# Substitutions in a minibinder against a CMP/dCMP-type deaminase domain-containing protein

The target was a CMP/dCMP-type deaminase domain-containing protein.

Target sequence: MSPFDYALEKCKETPHRRGYSRHFCVISTKKGKVISEGRNSYHKTHPLTAKASKRAGKPEKQCICAEVAALLKDRYRKGYRLTVVRLDSKDNPCLSQPCVTCIEVLKSFENIKIVEFST

Starting binder sequence: SNLGPNGYPFFQVRLIKQEDGNIIVILRPFRGVRLSEEEIKREFRRMLEEHPQFAELRKLVKEIIVDWNQ

Modelled complex:
Amino acid sequence: MSPFDYALEKCKETPHRRGYSRHFCVISTKKGKVISEGRNSYHKTHPLTAKASKRAGKPEKQCICAEVAALLKDRYRKGYRLTVVRLDSKDNPCLSQPCVTCIEVLKSFENIKIVEFST
Amino acid sequence: SNLGPNGYPFFQVRLIKQEDGNIIVILRPFRGVRLSEEEIKREFRRMLEEHPQFAELRKLVKEIIVDWNQ
Repeated sequence: MSPFDYALEKCKETPHRRGYSRHFCVISTKKGKVISEGRNSYHKTHPLTAKASKRAGKPEKQCICAEVAALLKDRYRKGYRLTVVRLDSKDNPCLSQPCVTCIEVLKSFENIKIVEFST
Repeated sequence: SNLGPNGYPFFQVRLIKQEDGNIIVILRPFRGVRLSEEEIKREFRRMLEEHPQFAELRKLVKEIIVDWNQ
């Protein structure tokens, strides 16, 4: 199962709730082994997410995004590929609005050489 | 139409960072998409133009490749 298909299946495990988006992020090695994962949360906050939101001037209500959750768990910086998906209310893949852009990931995390997402 | 519910074709986007800082884009259409490679590339470029989070990415894209292998 590809990291992309894995992220889709994991994202579907969270039931749709009105007013809440479903995002899931997977970090994998060059050989495709999943080494960390994260989903967005509206009930948790993390200093990195809160600090980034203030610095960017974004009034986001999302306490931690899926990308940040996955990146924090890649503690030894072994990730090579970052894969992010979002599902709409009908479980269709849709374009996400992440707190960290694809370019910010590629610039800030030198170990990450590939970013994937669905439209 | 071959467009998904969000008005874009169903495809996976893979961004590959090059050593010079430019980006190669691999577009992998989902099974059942019946667009030409030119149409897929055009829809991807439209997505980049319509969404501000892709503004910097749009400037760094060196090449767009359609990969039909699933």

Every structure and outcome here came from prediction, and nothing was measured.

## K17R, F30R and E56R

In the starting binder, Lys17 contacted target Leu106 and Lys113, Phe30 lay against target Phe4, and Glu56 touched target Ile103 and formed a salt bridge with Lys107. Replacing all three made the modelled interaction much weaker. Arg17 lost Leu106, Arg30 only grazed the target, and Arg56 paired with target Glu104 but sat near Lys107, where repulsion probably contributed.

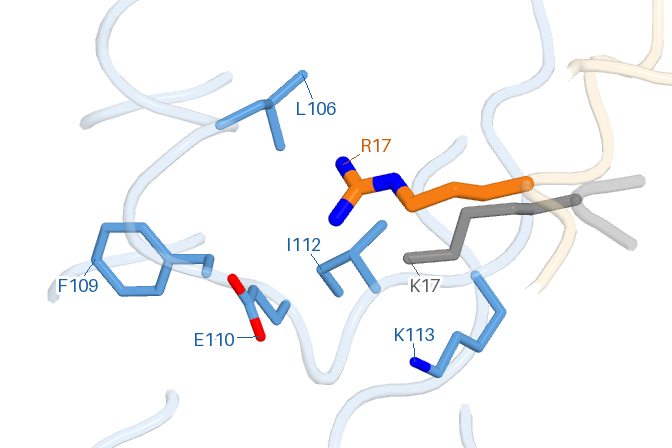
K17R, with the old side chain gray, the new one orange, and target residues including Leu106 and Lys113 blue. Each close-up shows one of several predicted models, with close polar atoms joined by dashes; some don't hold up in repeat predictions, and the text doesn't count them.

## P5A, L15Y and E56V

Binder Pro5 skimmed target Asp88 and Asn92, Leu15 on the first strand nestled among target Cys102, Val115 and Phe117, and Glu56 held the salt bridge. This mutant was predicted to be severely damaging. Ala5 made no lasting contact, Tyr15 lost Cys102, and Val56 reached target Val100 but could not pair with Lys107. Their separate effects were unresolved.

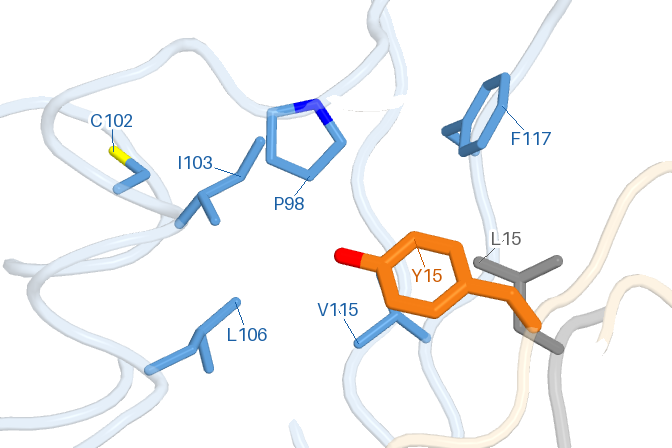
L15Y among target Cys102, Val115 and Phe117.

## L57I

Leu57, in the binder's second helix, rested against target Ile103. The substitution was predicted to be tolerated, without advantage, and was not kept. Ile57 only brushed Ile103, suggesting that this contact mattered little.

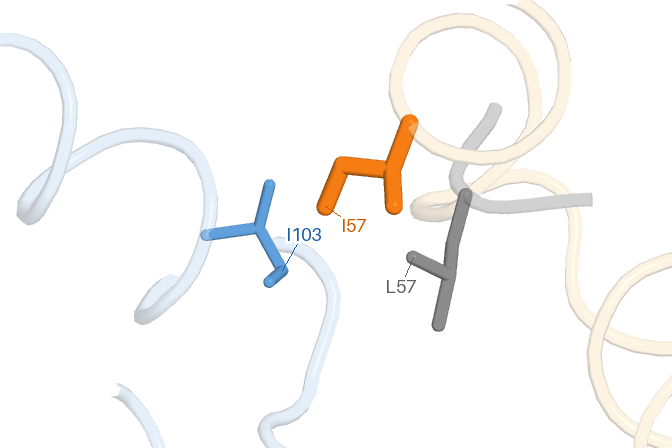
L57I beside target Ile103.

## Q12L and E50R

Gln12 on the binder's first strand touched target Phe4, while Glu50 in its first helix had no consistent partner. The modelled interaction got stronger, and this mutant became the current lead. Leu12 met both Phe4 and target Phe117, whereas Arg50 stayed unengaged. Leucine plausibly suited those aromatic rings better, though neither substitution was tested alone.

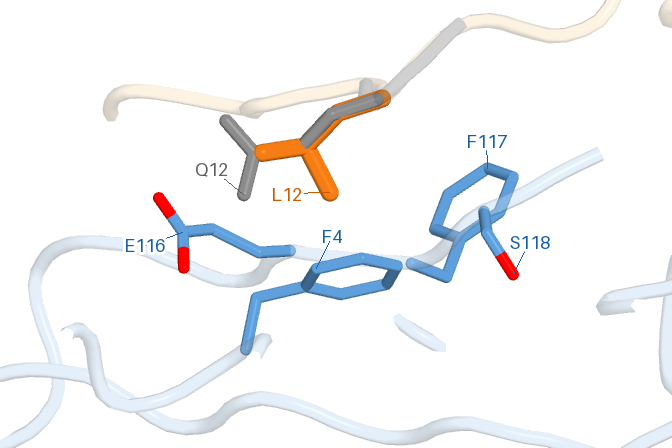
Q12L near target Phe4 and Phe117.

## V13I and L15Y

Binder Val13 and Leu15 paired with the target's strand and both touched its Phe117, with Leu15 also reaching Cys102. Predicted binding was essentially unchanged, so the current lead stayed. The binder shifted, Ile13 added target Thr119, and Tyr15 traded Cys102 for a hydrogen bond to target Gln97. The movement may have made room for the ring.

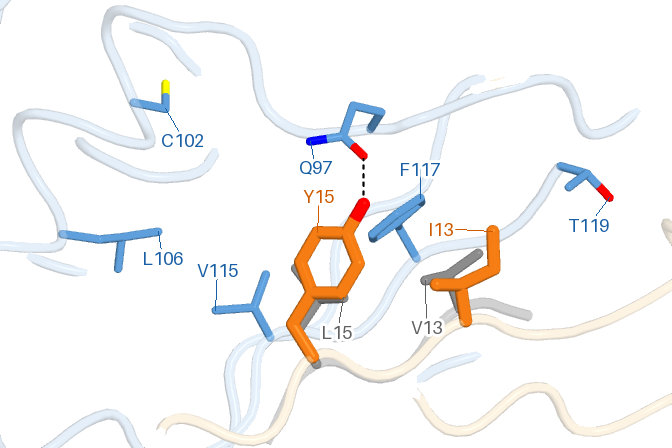
L15Y and V13I with target Gln97, Phe117 and Thr119.

## E56F

Glu56, on the binder's second helix, lay against target Ile103 and paired with Lys107. With phenylalanine there, the mutant was expected to be a weaker binder. The ring kept Ile103, but the salt bridge vanished and the binder moved. Hydrophobic contact apparently could not replace the charge pair.

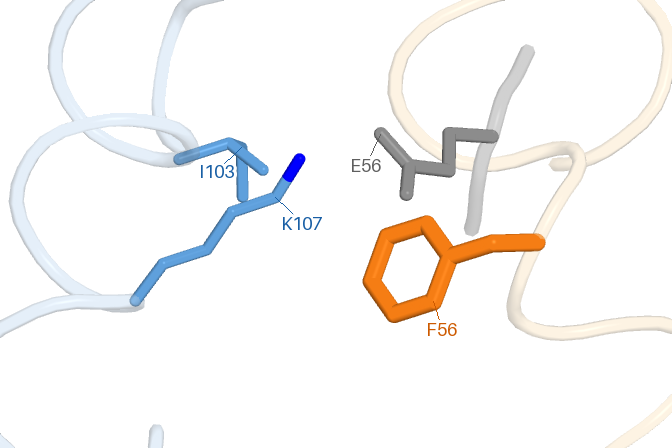
E56F beside target Ile103 and Lys107.

## E56R

This substitution reversed the charge of binder Glu56, the partner of target Lys107. The modelled interaction became far weaker. Arg56 lost target Ile103 and brought a positive charge close to Lys107, probably turning an attraction into a repulsion.

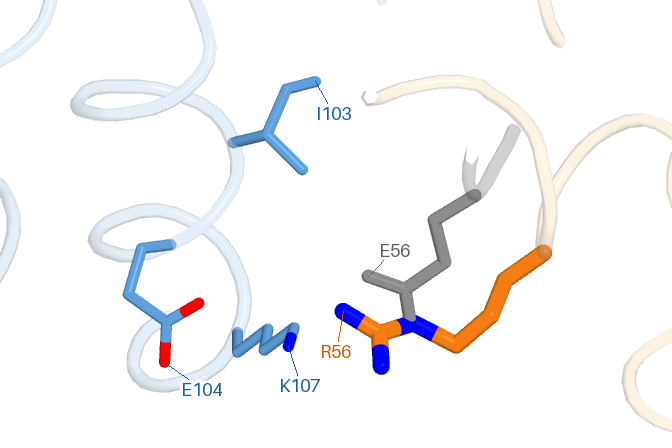
E56R with target Ile103, Glu104 and Lys107.

## F11D

Phe11, on the binder's first strand, leaned on target Thr119 and hydrogen-bonded to it through the backbone. Aspartate was predicted to be advantageous and joined the current lead. Asp11 kept only the backbone pairing, while binder Phe10 took up contact with Thr119, and Leu12 lost target Phe117. A local rearrangement may have helped, but the contacts did not clearly explain the gain.

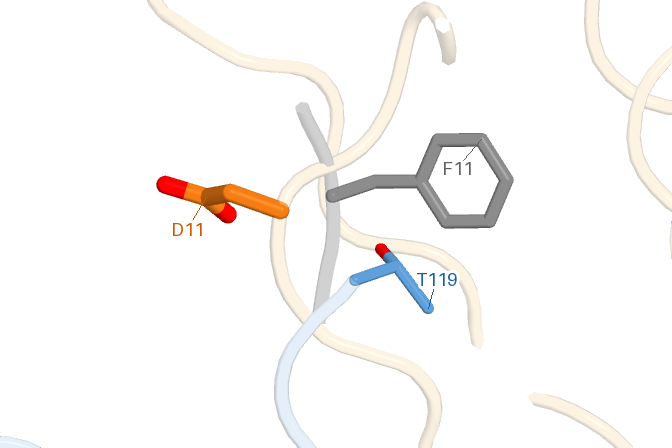
F11D beside target Thr119.

## D11P, V13L and Q53F

Binder Asp11 and Val13 paired with target Thr119 and Phe117, and Gln53 hydrogen-bonded to the backbone of target Ser96. Together the substitutions were predicted to be highly damaging. Strand pairing survived, but Phe53 exchanged the hydrogen bond for contact with target Gln97 and Pro98. Binder Met47 also left target Leu95 and Phe117, perhaps displaced by the added bulk.

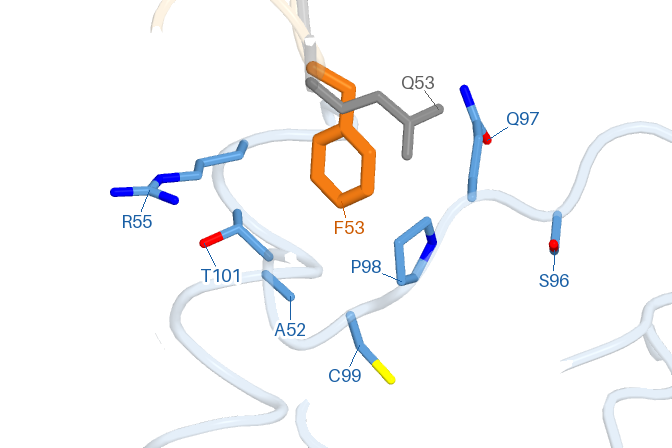
Q53F near target Ser96, Gln97 and Pro98.

## L48I

Leu48, in the binder's first helix, made no sustained contact with the target. The modelled interaction stayed about as strong, and the current lead was retained. Ile48 was equally uninvolved, as might be expected of a conservative change outside the interface.

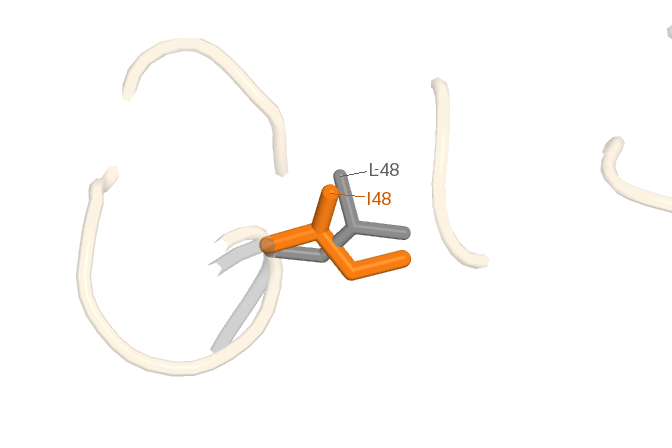
L48I, with no target residue near enough to draw.

## E56Y

Binder Glu56 still engaged target Ile103 and Lys107 when tyrosine replaced it. The modelled interaction weakened. Like phenylalanine, Tyr56 kept only Ile103, so its hydroxyl seemed a poor stand-in for a carboxylate.

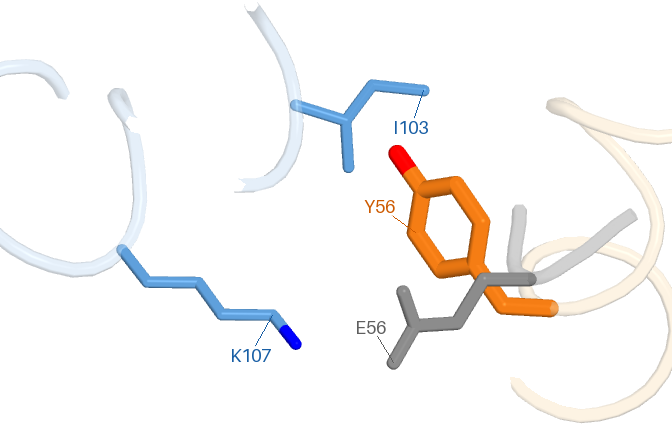
E56Y beside target Ile103 and Lys107.

## F30R, E49K and L60F

In the current lead, neither Phe30 in a loop nor Glu49 in the first helix reliably touched the target, while Leu60 in the second helix met target Ile103. This mutant was expected to be a stronger binder, and all three substitutions were carried forward. Arg30 hydrogen-bonded to the backbone of target Thr119, Phe60 spanned target Ile103 and Lys107, and Lys49 remained free. Binder Pro5 and Asn6 also gained target Cys94 and Leu95. Any of these additions could have contributed.

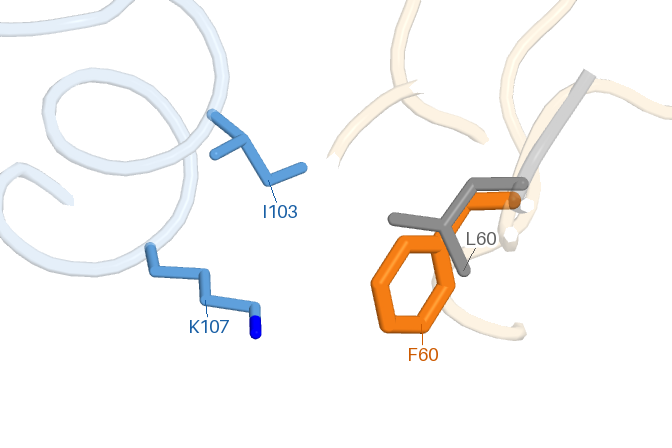
L60F against target Ile103 and Lys107.

## D11N, V13M and F60E

Binder Asp11 and Val13 ran alongside target Thr119 and Phe117, and Phe60 covered target Ile103 and Lys107. A much weaker modelled interaction followed. Asn11 and Met13 preserved the backbone bonds, but Glu60 lost Lys107 despite its complementary charge, and binder Met47 lost Phe117. Removing the ring and crowding the strand were both plausible causes.

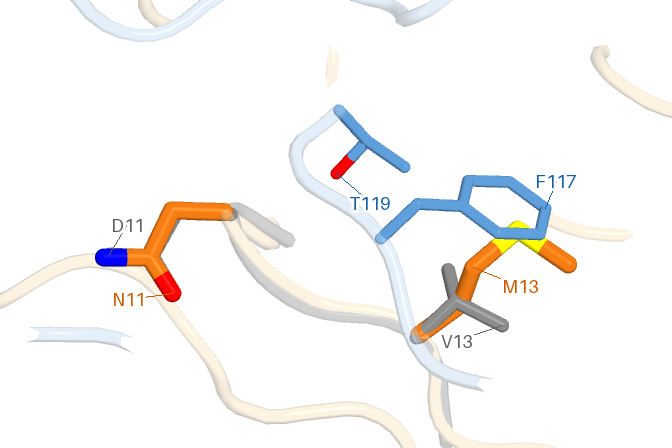
V13M and D11N along target Phe117 and Thr119.

## L12F and L15K

Binder Leu12 touched target Phe4, and Leu15 sat against target Cys102 and Phe117. The pair of substitutions was predicted to be very damaging. Phe12 added target Glu116, while Lys15 left Cys102 and hydrogen-bonded to target Gln97. Placing a charge in that largely nonpolar site was probably costly, although Phe12 could have shared the blame.

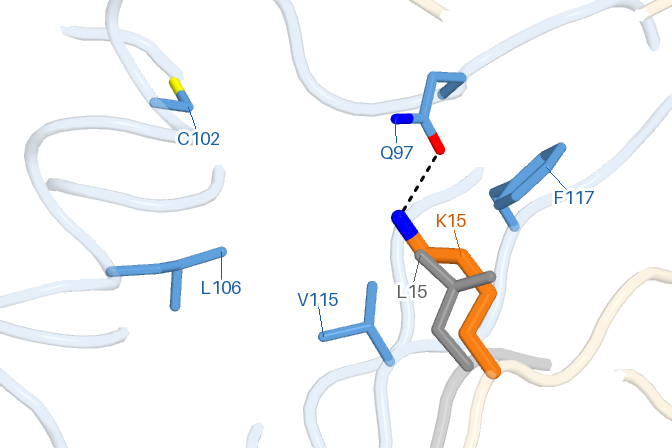
L15K among target Gln97, Cys102 and Phe117.

## V13W, R14N and I16S

Along the binder's first strand, Val13 met target Phe117, Arg14 formed a salt bridge with target Glu116, and Ile16 rested on target Ile114. The mutant was expected to bind far more weakly. Trp13 retained Phe117, but binder Leu15 lost it. Asn14 lacked the salt bridge and Ser16 hardly reached Ile114, so several losses probably added up.

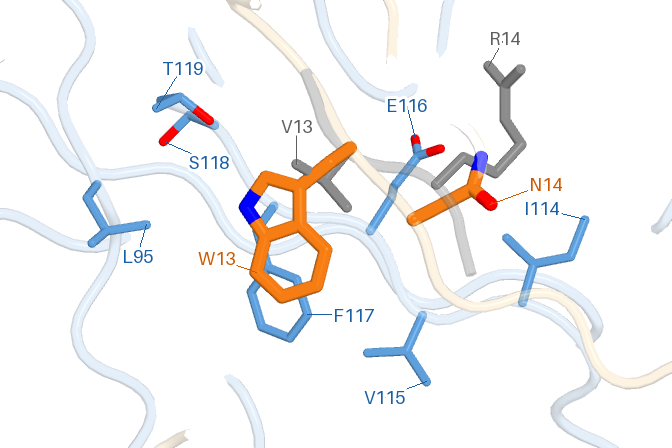
V13W and R14N opposite target Ile114, Glu116 and Phe117.

## I23M and L57Y

Ile23 on the binder's second strand touched target Leu106, and Leu57 only grazed target Ile103. Changing both weakened the modelled interaction. Tyr57 engaged Ile103 more fully, but Met23 lost Leu106 and binder Leu15 lost target Cys102, which may have outweighed that gain.

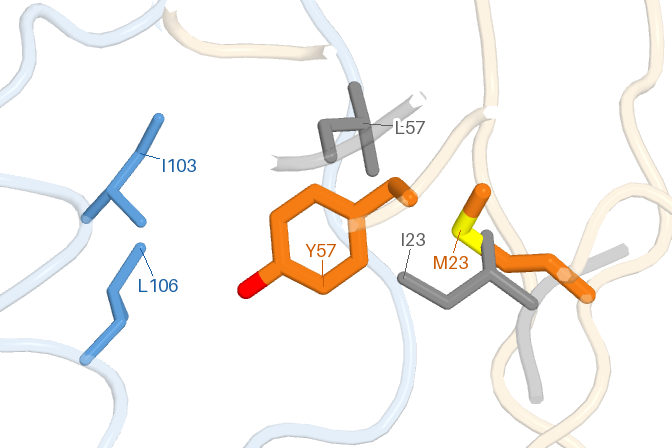
L57Y and I23M near target Ile103 and Leu106.

## F10L and H51F

Both residues lay in binder loops, Phe10 against target Thr119 and His51 against target Leu95. The prediction was for a much weaker binder. Leu10 kept only a backbone hydrogen bond, and although Phe51 added target Gln97, binder Asn6 came away from Leu95. Loosening of the binder's N-terminal loop was a possible cause.

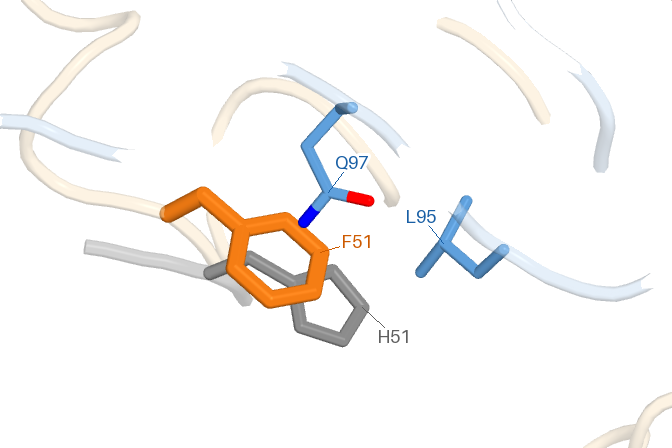
H51F beside target Leu95 and Gln97.

## P5K and R58L

Binder Pro5 lay across the target loop at Asn92, Pro93 and Cys94, while Arg58 had no regular partner. These substitutions were predicted to be damaging. Lys5 merely brushed target Asp88, binder Asn6 lost target Leu95, and Leu58 stayed out of contact. Proline's rigidity may have held the two loops together.

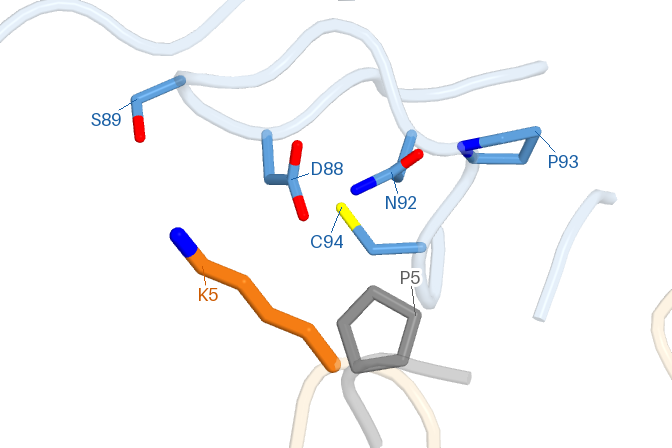
P5K near target Asp88, Asn92, Pro93 and Cys94.

## R14K and L15H

Binder Arg14 paired with target Glu116 despite lying near target Arg81, and Leu15 touched target Cys102 and Phe117. The modelled interaction weakened sharply. Lys14 still touched Glu116 but formed no salt bridge, and His15 lost Cys102. Lysine's shorter reach and histidine's polarity could both have mattered.

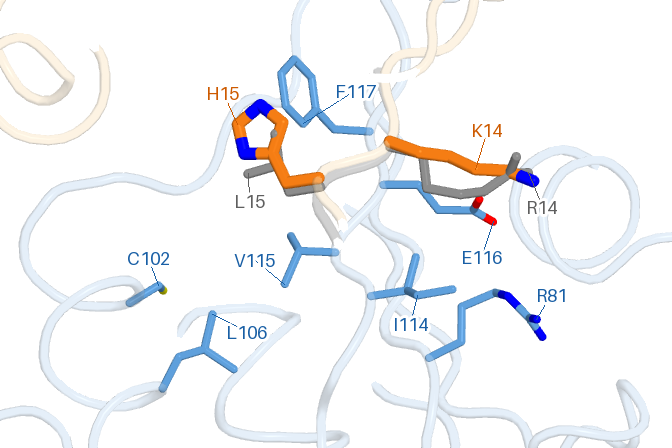
L15H and R14K with target Arg81, Cys102, Glu116 and Phe117.

## The final design: F11D, Q12L, F30R, E49K, E50R and L60F

The best design was the lead established by F30R, E49K and L60F, which also carried Q12L, E50R and F11D. It had a confidently modelled interface and was expected to be a much stronger binder than the starting design.

Final sequence: SNLGPNGYPFDLVRLIKQEDGNIIVILRPRRGVRLSEEEIKREFRRMLKRHPQFAELRKFVKEIIVDWNQ

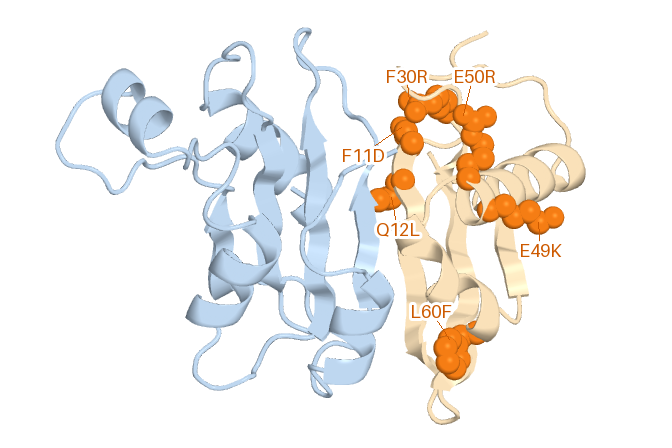
The final complex, with the target pale blue, the binder pale orange, and substituted side chains as orange spheres.

The predictions favored a binder strand whose backbone paired, at positions 11, 13, 15 and 17, with target Thr119, Phe117, Val115 and Lys113. On it they favored Asp11 over phenylalanine, leucine at 12 against target Phe4, valine or isoleucine at 13, and arginine at 14 for target Glu116. Leucine suited position 15, where tyrosine was tolerated alongside V13I. Lysine or histidine there, and leucine, methionine or tryptophan at 13, appeared only in mutants predicted to be much weaker, though always with other substitutions.

On the binder's second helix, the clearest predicted preference was for Glu56 opposite target Lys107, with aromatic and especially positive replacements best avoided. Less directly, the predictions favored hydrophobic cover of target Ile103 and Leu106 by Phe60 and Ile23, Arg30 reaching target Thr119, and Pro5 and Asn6 left in place against the target loop from Asn92 to Leu95.